Researcher: The target is the peroxide stress protein YaaA from Terrisporobacter, possibly just one domain of it: MKITYFIDIDFKVHIDGKLKTIVTWSKMTRGQMIKYIIKNRIDNPEELKNFSFNGYKFDHTLSLDKKYVFIKQD

The starting nanobody, numbered sequentially: QVQLQESGGGLVQAGDSLRLSCTTSGSISSINAVGWFRQAPGEEREFGASIIFDEIKRYADSVKGRFTISRDNAKNTVYLQMNSLKAEDTAVYYCAASLRLRLRRPEDADYWGQGTQVTVSS

Folding the sequences together gives this model.
């Protein structure tokens, strides 16, 4: 079991039936999440579940306590 | 449980630089803020710097521009680079960690290190 300093956040999209990361989309979306945290003064990590950007939304099925998965909606 | 271990403290001259390290070990926790507090003799523990959610960095006004907080994810280590040190920076420096996205006051910390002494002589 690995030690992480921060909650593990993945931005995924379905491509050809497989769940993948598109690096440039993930990087841009992470930058928007940082803006969301600053602008809304987010304190509780649970509030990150309300974040959405460019079709990425929190997915309750794939997410865990220490790993938030956001799936891009088609 | 999470354990925090500071290193890098010591005795230096005013104007010198020093880099502190805070290495995390122990049971897995979702630590979302790591930072540094300091305590001079007879004073309360005061905020120095923090790194929150990967890249959000905050500094006390007294150290802004002189101290830089950074992270090495591969080593589970947070650094405090202290430049242009002054006698007023003399203190025990404590690493602190929080499960929340805030680390500004001592009450925000869920875990503390043992502290490392930094002494800056004139």
């Amino acid at each position: 079991m690995k030690i992480t300093y921060f909650i593990d956040i993945d931005f995924k999209v379905h491509i050809d039936g497989k769940l993948k990361t598109i690096v440039t989309w993930s990087k841009m979306t992470r930058g928007q999440m940082i803006k969301y945290i600053i602008k809304n003064r987010i304190d509780n990590p649970e509030e990150l579940k309300n974040f959405s950007f460019n079709g990425y939304k929190f997915d309750h099925t794939l997410s865990l306590d220490k790993k938030y998965v956001f799936i891009k909606q088609d | 449980q999470v354990q925090l271990q500071e290193s890098g403290g010591g005795l230096v001259q005013a104007g010198d630089s020093l880099r502190l390290s805070c290495t995390t070990s122990g049971s897995i926790s979702s630590i979302n803020a790591v930072g540094w507090f300091r305590q001079a003799p007879g004073e309360e523990r005061e905020f120095g710097a923090s790194i929150i959610f990967d890249e959000i960095k905050r500094y006390a006004d007294s150290v802004k521009g002189r101290f830089t907080i950074s992270r090495d994810n591969a080593k589970n280590t947070v650094y405090l680079q202290m430049n242009s040190l002054k006698a007023e920076d003399t203190a025990v420096y404590y690493c602190a960690a929080s499960l929340r996205l805030r680390l500004r006051r001592p009450e925000d910390a869920d875990y503390w290190g043992q502290g490392t002494q930094v002494t800056v002589s004139s």

Modeller: Every structure and every verdict on binding here is computed, not measured.

Researcher: Take S30Q with R102D. In the nanobody, Ser30 of CDR1 touches target Lys66, and Arg102 of CDR3 forms a salt bridge with target Asp43.

Modeller: The variant is far inferior to the starting design by the score. It has no reliable pose, perhaps because the charge reversal puts an acid beside target Asp43.

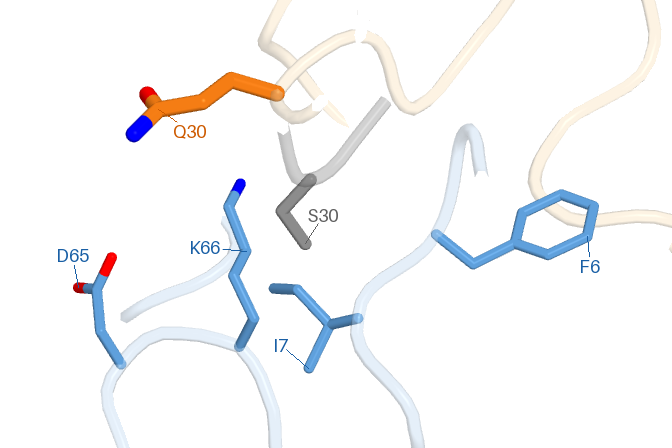
S30Q near target Ile7, Asp65 and Lys66, with the old side chain gray, the new one orange and target residues blue. Throughout, dashed lines are the polar contacts of just the one model drawn; the text follows the consensus of the predictions, so the two can differ.

Researcher: What about I31S and D54S? Ile31 rests on target Tyr5 and makes a backbone hydrogen bond with target Phe6, which Asp54 in CDR2 also touches.

Modeller: Expect a weaker binder. Its placement is uncertain; serine may be too small and polar to cover that tyrosine.

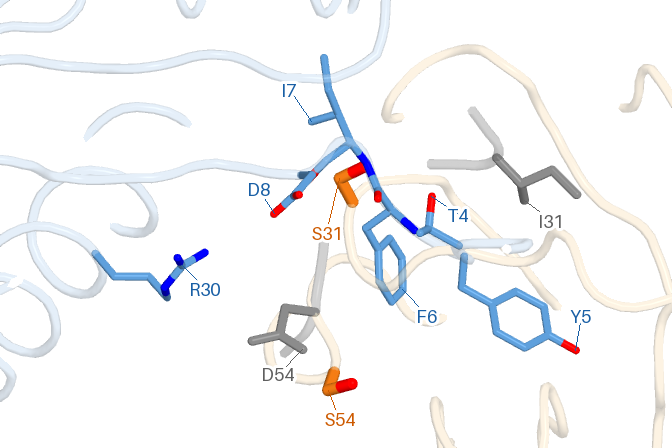
I31S and D54S overlaid on the earlier pose, near target Tyr5 and Phe6.

Researcher: And S30D with L101V? Ser30 meets target Lys66. Leu101 nestles against target Ile42, Asp43, Pro45 and Leu48, bonding backbone to backbone with Asp43.

Modeller: By the score it is much inferior. No dependable pose emerges. Shorter valine may underfill this largely hydrophobic patch, though Asp30 could also contribute.

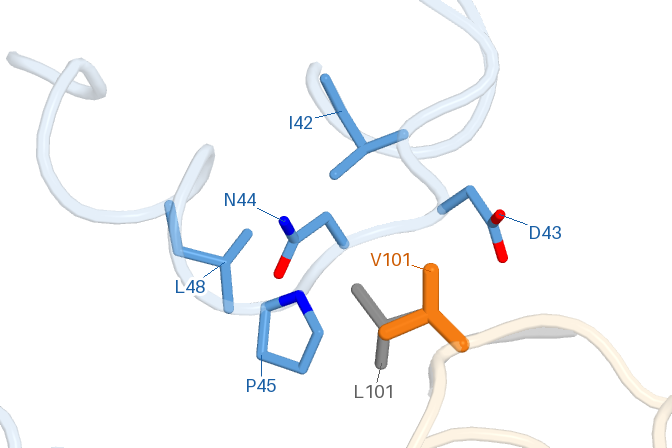
L101V overlaid on the earlier pose, near target Ile42, Pro45 and Leu48.

Researcher: Consider S29D and F53Y. Ser29 grazes target Thr4 and Lys66, while Phe53 lies against target Ile9, Met33, Ile34, Ile37 and Leu48.

Modeller: A much weaker binder is expected. The pose is unresolved, and burying a hydroxyl among those nonpolar side chains is one plausible cost.

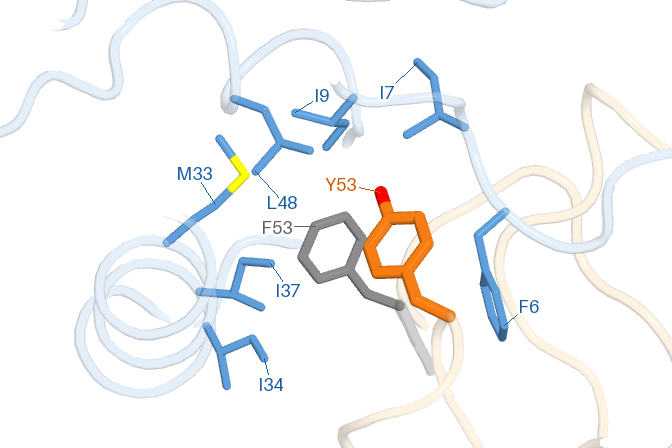
F53Y overlaid on the earlier pose, near target Ile9, Met33 and Ile37.

Researcher: How about S29G with R102K? Ser29 only brushes the target, and Arg102 pairs with target Asp43.

Modeller: This is superior by the score and becomes the running best. Lys102 touches Asp43 without the salt bridge, and Gly29 stays peripheral. The binder's Phe53 and Asn73 gain contact with target Phe6, while Thr24 and Ile31 each lose a hydrogen bond. Glycine may let CDR1 settle differently, but neither substitution is isolated.

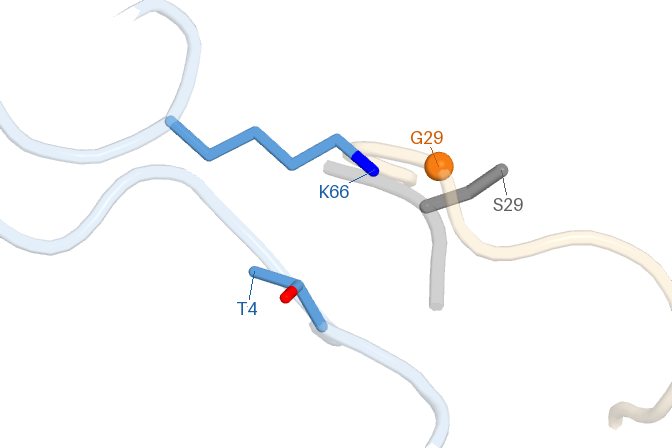
S29G near target Thr4 and Lys66.

Researcher: From there, G29R and N32Q? Gly29 skims target Thr4, Tyr5 and Lys66. Asn32 touches target Ile7 and hydrogen-bonds to its backbone.

Modeller: The expectation is a far weaker binder. Gln32 keeps the bond and Arg29 makes little contact. Binder Phe53 trades target Phe6 for helix contacts, and binder Glu55 loses a salt bridge to target Arg30. Larger residues may displace the loops.

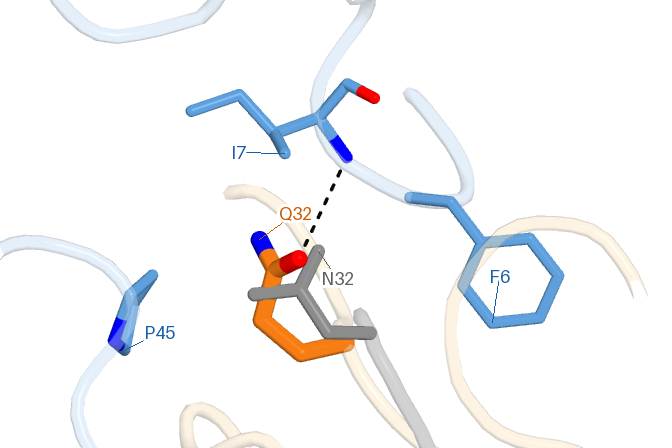
N32Q near target Phe6, Ile7 and Pro45.

Researcher: And G29V with N32G, replacing that same light contact and hydrogen bond to target Ile7?

Modeller: It is far inferior by the score. Both new residues scarcely reach the target, and the Phe53 contact with target Phe6 and Glu55's salt bridge vanish again. Both variants replace Gly29, hinting that its flexibility matters.

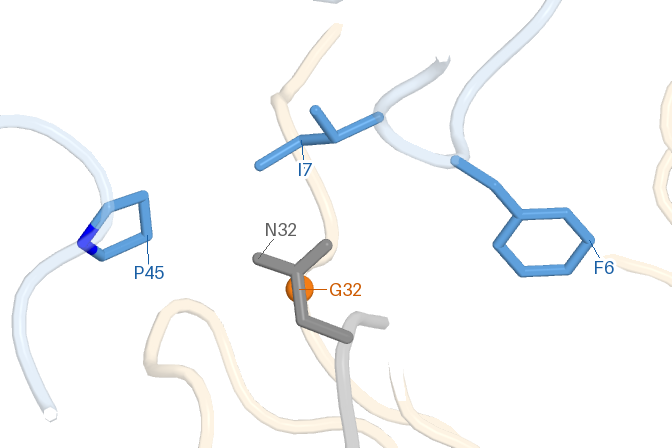
N32G near target Phe6, Ile7 and Pro45.

Researcher: What of L101D and K102N? Leu101 covers its patch, now including target Ile37, and Lys102 touches target Asp43.

Modeller: Expect much weaker binding. The complex cannot be modelled with confidence. Aspartate probably suits neither the hydrophobic patch nor the neighbouring acid.

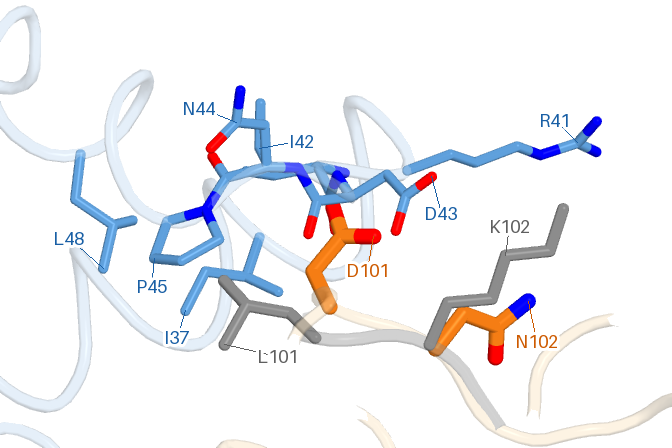
L101D and K102N overlaid on the earlier pose, near target Ile42, Asp43 and Leu48.

Researcher: Take I28S with L99M. Ile28's backbone hydrogen-bonds to target Lys66, and Leu99 grazes target Pro45.

Modeller: A stronger binder is expected, so both substitutions join the running best. Ser28 keeps the bond and Met99 the light touch, leaving the gain unexplained by contacts.

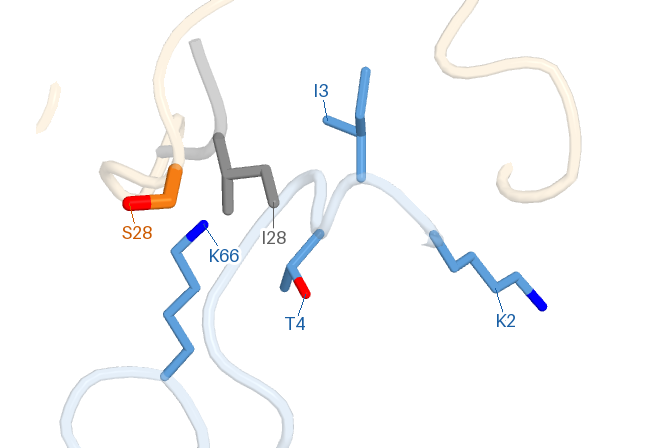
I28S near target Lys2, Ile3 and Lys66.

Researcher: How do N32A and V34M fare? Asn32 bonds to target Ile7's backbone, and Val34 has no consistent target contact.

Modeller: They are inferior by the score. The pose moves: Ala32 only brushes the target, Met34 reaches target Phe6, and binder Gly26 and Ile31 gain backbone bonds. Binder Phe53 leaves Phe6 and Arg100 loses its salt bridge to target Asp43, but the cause is unclear.

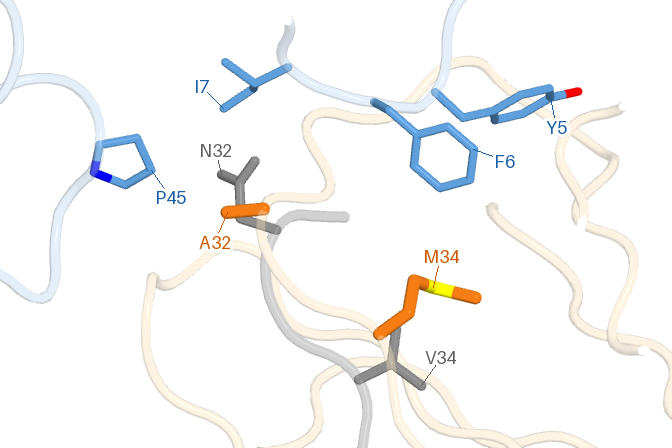
N32A and V34M near target Phe6, Ile7 and Pro45.

Researcher: And F53W with L101F? Phe53 touches target Phe6, Ile9, Ile37 and Leu48, and Leu101 occupies the patch around target Pro45.

Modeller: This is expected to bind far more weakly. Both keep their contacts, and Trp53 adds target Ile34. However, binder Asn32 stops packing against target Ile7, and Glu55 loses target Arg30. Two enlarged residues sharing target Ile37 and Leu48 may crowd each other.

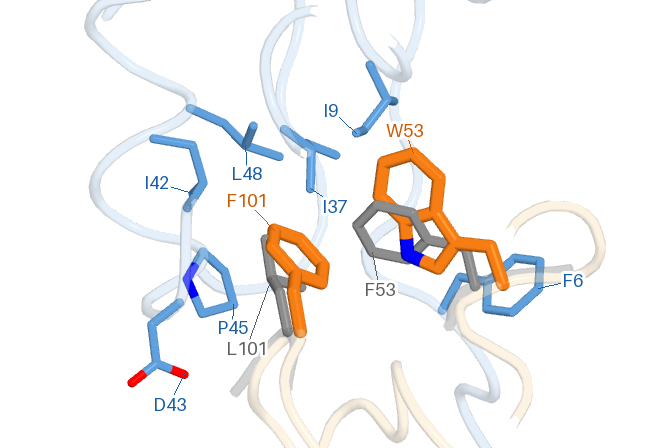
F53W and L101F near target Ile9, Ile37 and Leu48.

Researcher: What about N32D and F53Q, changing the partner of target Ile7 and the ring against target Ile9 and Ile37?

Modeller: By the score, that is greatly inferior. No trustworthy pose appears. Glutamine likely makes a poor replacement for an aromatic ring on this oily surface.

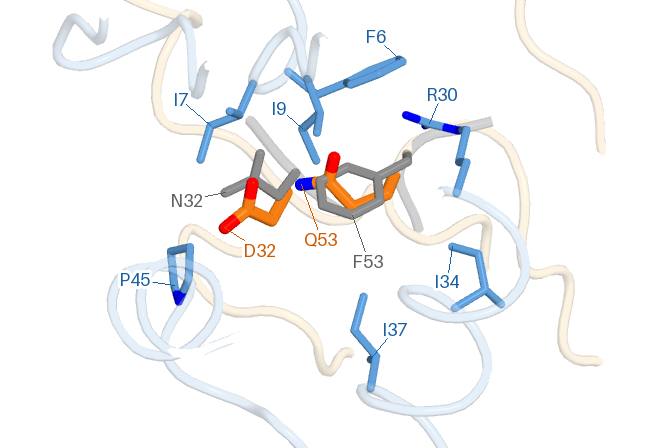
N32D and F53Q overlaid on the earlier pose, near target Ile7, Ile9 and Ile37.

Researcher: Consider V34M with L101F. Val34 lacks a stable contact, while Leu101 touches target Ile37 and the Pro45 patch.

Modeller: A much weaker binder is expected. Met34 finds no steady partner, and Phe101 keeps everything except Ile37. So small a change hardly explains the drop.

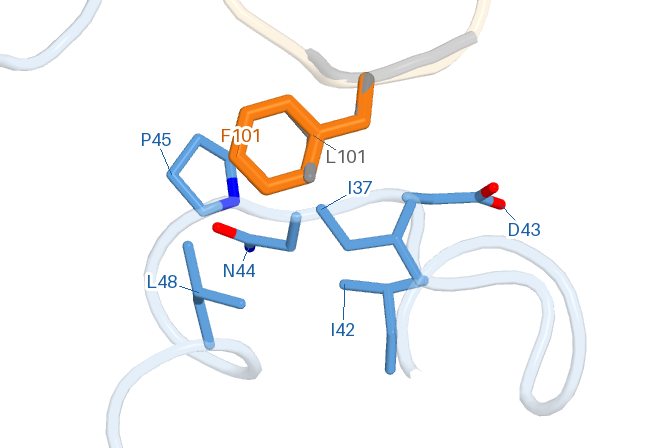
L101F near target Ile37, Ile42 and Pro45.

Researcher: And S30V with L101F at that same patch? Ser30 lightly touches target Tyr5, Ile7, Asp65 and Lys66.

Modeller: It is about level by the score, and the running best stands. Phe101 again loses only Ile37, Val30 stays marginal, and CDR1's backbone bonding shifts from target Tyr5 to Thr4. Phenylalanine seems tolerable here, casting suspicion on Met34 in the previous variant, unless Val30 compensates.

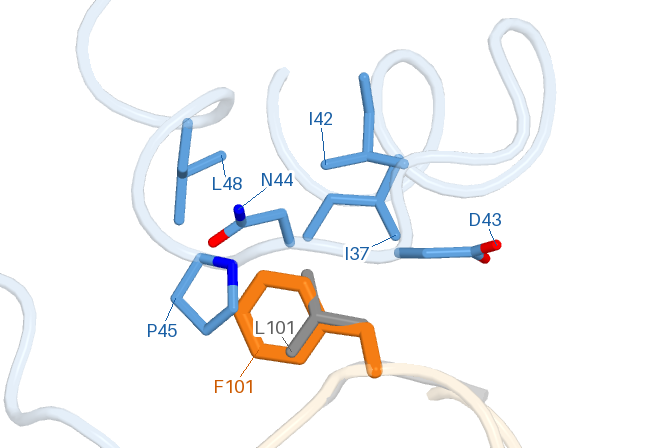
L101F near target Asp43, Pro45 and Leu48.

Researcher: How about S28T and R100Y? Ser28's backbone bonds to target Lys66, and Arg100 forms a salt bridge with target Asp43.

Modeller: The variant is far inferior by the score. Thr28 keeps the bond, while Tyr100 touches target Asp43 and Asn44 without charge pairing. Removing a positive charge near that acid may contribute.

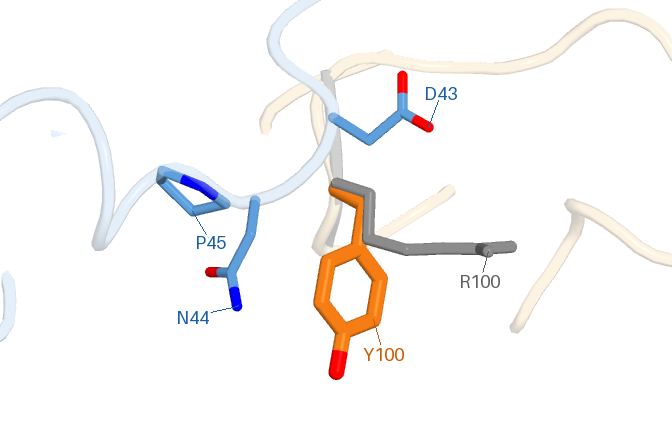
R100Y near target Asp43, Asn44 and Pro45.

Researcher: Take S30D with E55D. Ser30 grazes target Lys66, while Glu55 touches target Ile34 and pairs with target Arg30.

Modeller: Expect a far weaker binder. Asp30 gains a salt bridge to Lys66, and Asp55 keeps its bridge but packs less against Arg30. The contacts offer little explanation, and an extra ion pair evidently guarantees nothing.

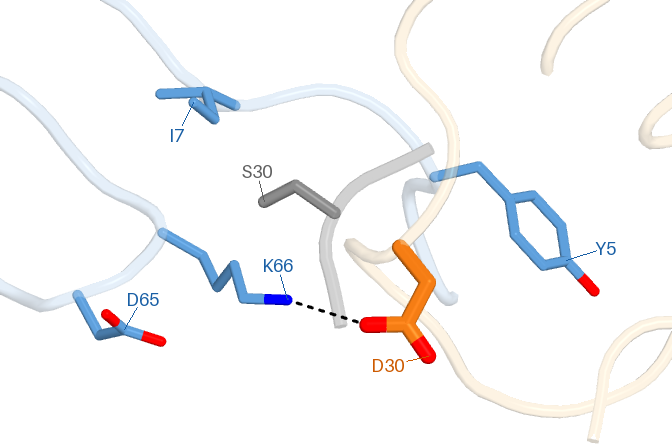
S30D near target Asp65 and Lys66.

Researcher: What of N32A with F53W? Asn32 bonds to target Ile7, and Phe53 touches target Phe6, Ile9, Ile37 and Leu48.

Modeller: This is superior by the score and becomes the running best. The pose shifts, placing Trp53 against target Ile9, Arg30 and Met33, with Ala32 barely in contact. Binder Gly26 and Ile31 gain backbone bonds to target Tyr5 and Ile7 respectively, while Arg100 loses its salt bridge. Each substitution lost with other partners, so alanine may permit a shift that suits the larger ring.

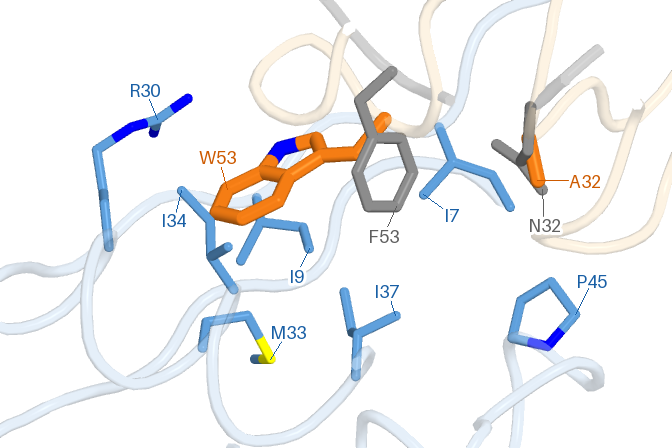
N32A and F53W near target Ile7, Ile9, Arg30 and Met33.

Researcher: And R100D with L101R? Arg100 now only skims target Asp43, Asn44 and Pro45, while Leu101 still fills its patch.

Modeller: It is far inferior by the score. Its pose is undetermined, plausibly because an acid approaches Asp43 and a charge enters the hydrophobic patch.

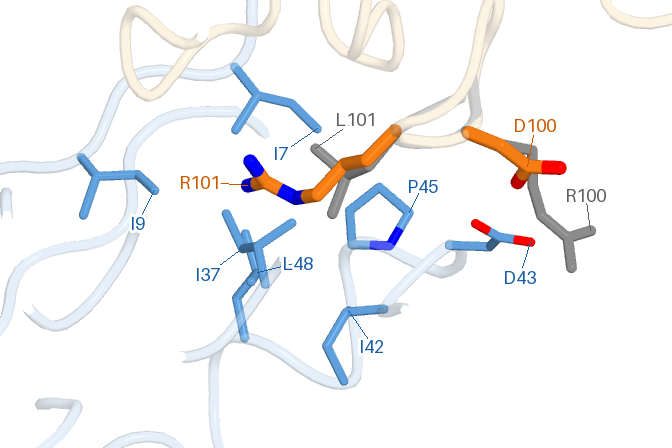
R100D and L101R overlaid on the earlier pose, near target Asp43, Pro45 and Leu48.

Researcher: Which design is best overall?

Modeller: The one carrying I28S, S29G, N32A, F53W, L99M and R102K. It has a confidently predicted interface and is expected to bind far more strongly than the start: QVQLQESGGGLVQAGDSLRLSCTTSGSSGSIAAVGWFRQAPGEEREFGASIIWDEIKRYADSVKGRFTISRDNAKNTVYLQMNSLKAEDTAVYYCAASMRLKLRRPEDADYWGQGTQVTVSS

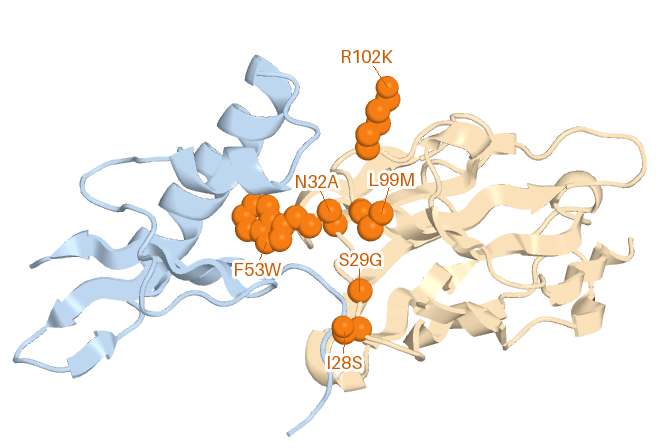
The final complex, with target pale blue, binder pale orange and side chains that differ from the start as orange spheres.

Researcher: What does this target want from a binder?

Modeller: The predictions favor hydrophobic cover and backbone hydrogen bonds. Binder Ile31 supplies both along target Tyr5 to Ile7, supported by framework residues Thr24, Arg71 and Asn76. Position 53 suits an aromatic ring against target Ile9 and Met33, preferably tryptophan when paired with Ala32. Ile56 covers target Ile34, Ile37 and Ile38, while Asp54 and Glu55 pair with target Arg30. Position 101 suits leucine, or possibly phenylalanine, against target Ile42, Pro45 and Leu48.

They also favor keeping Gly29 and positive side chains at 100 and 102, although salt bridges to target Asp43 appear dispensable. They disfavor polar replacements at 31, 53 and 101, acids near target Asp43, Asp30 and Met34 in the binder. Because substitutions come in pairs, each single-position preference remains an inference.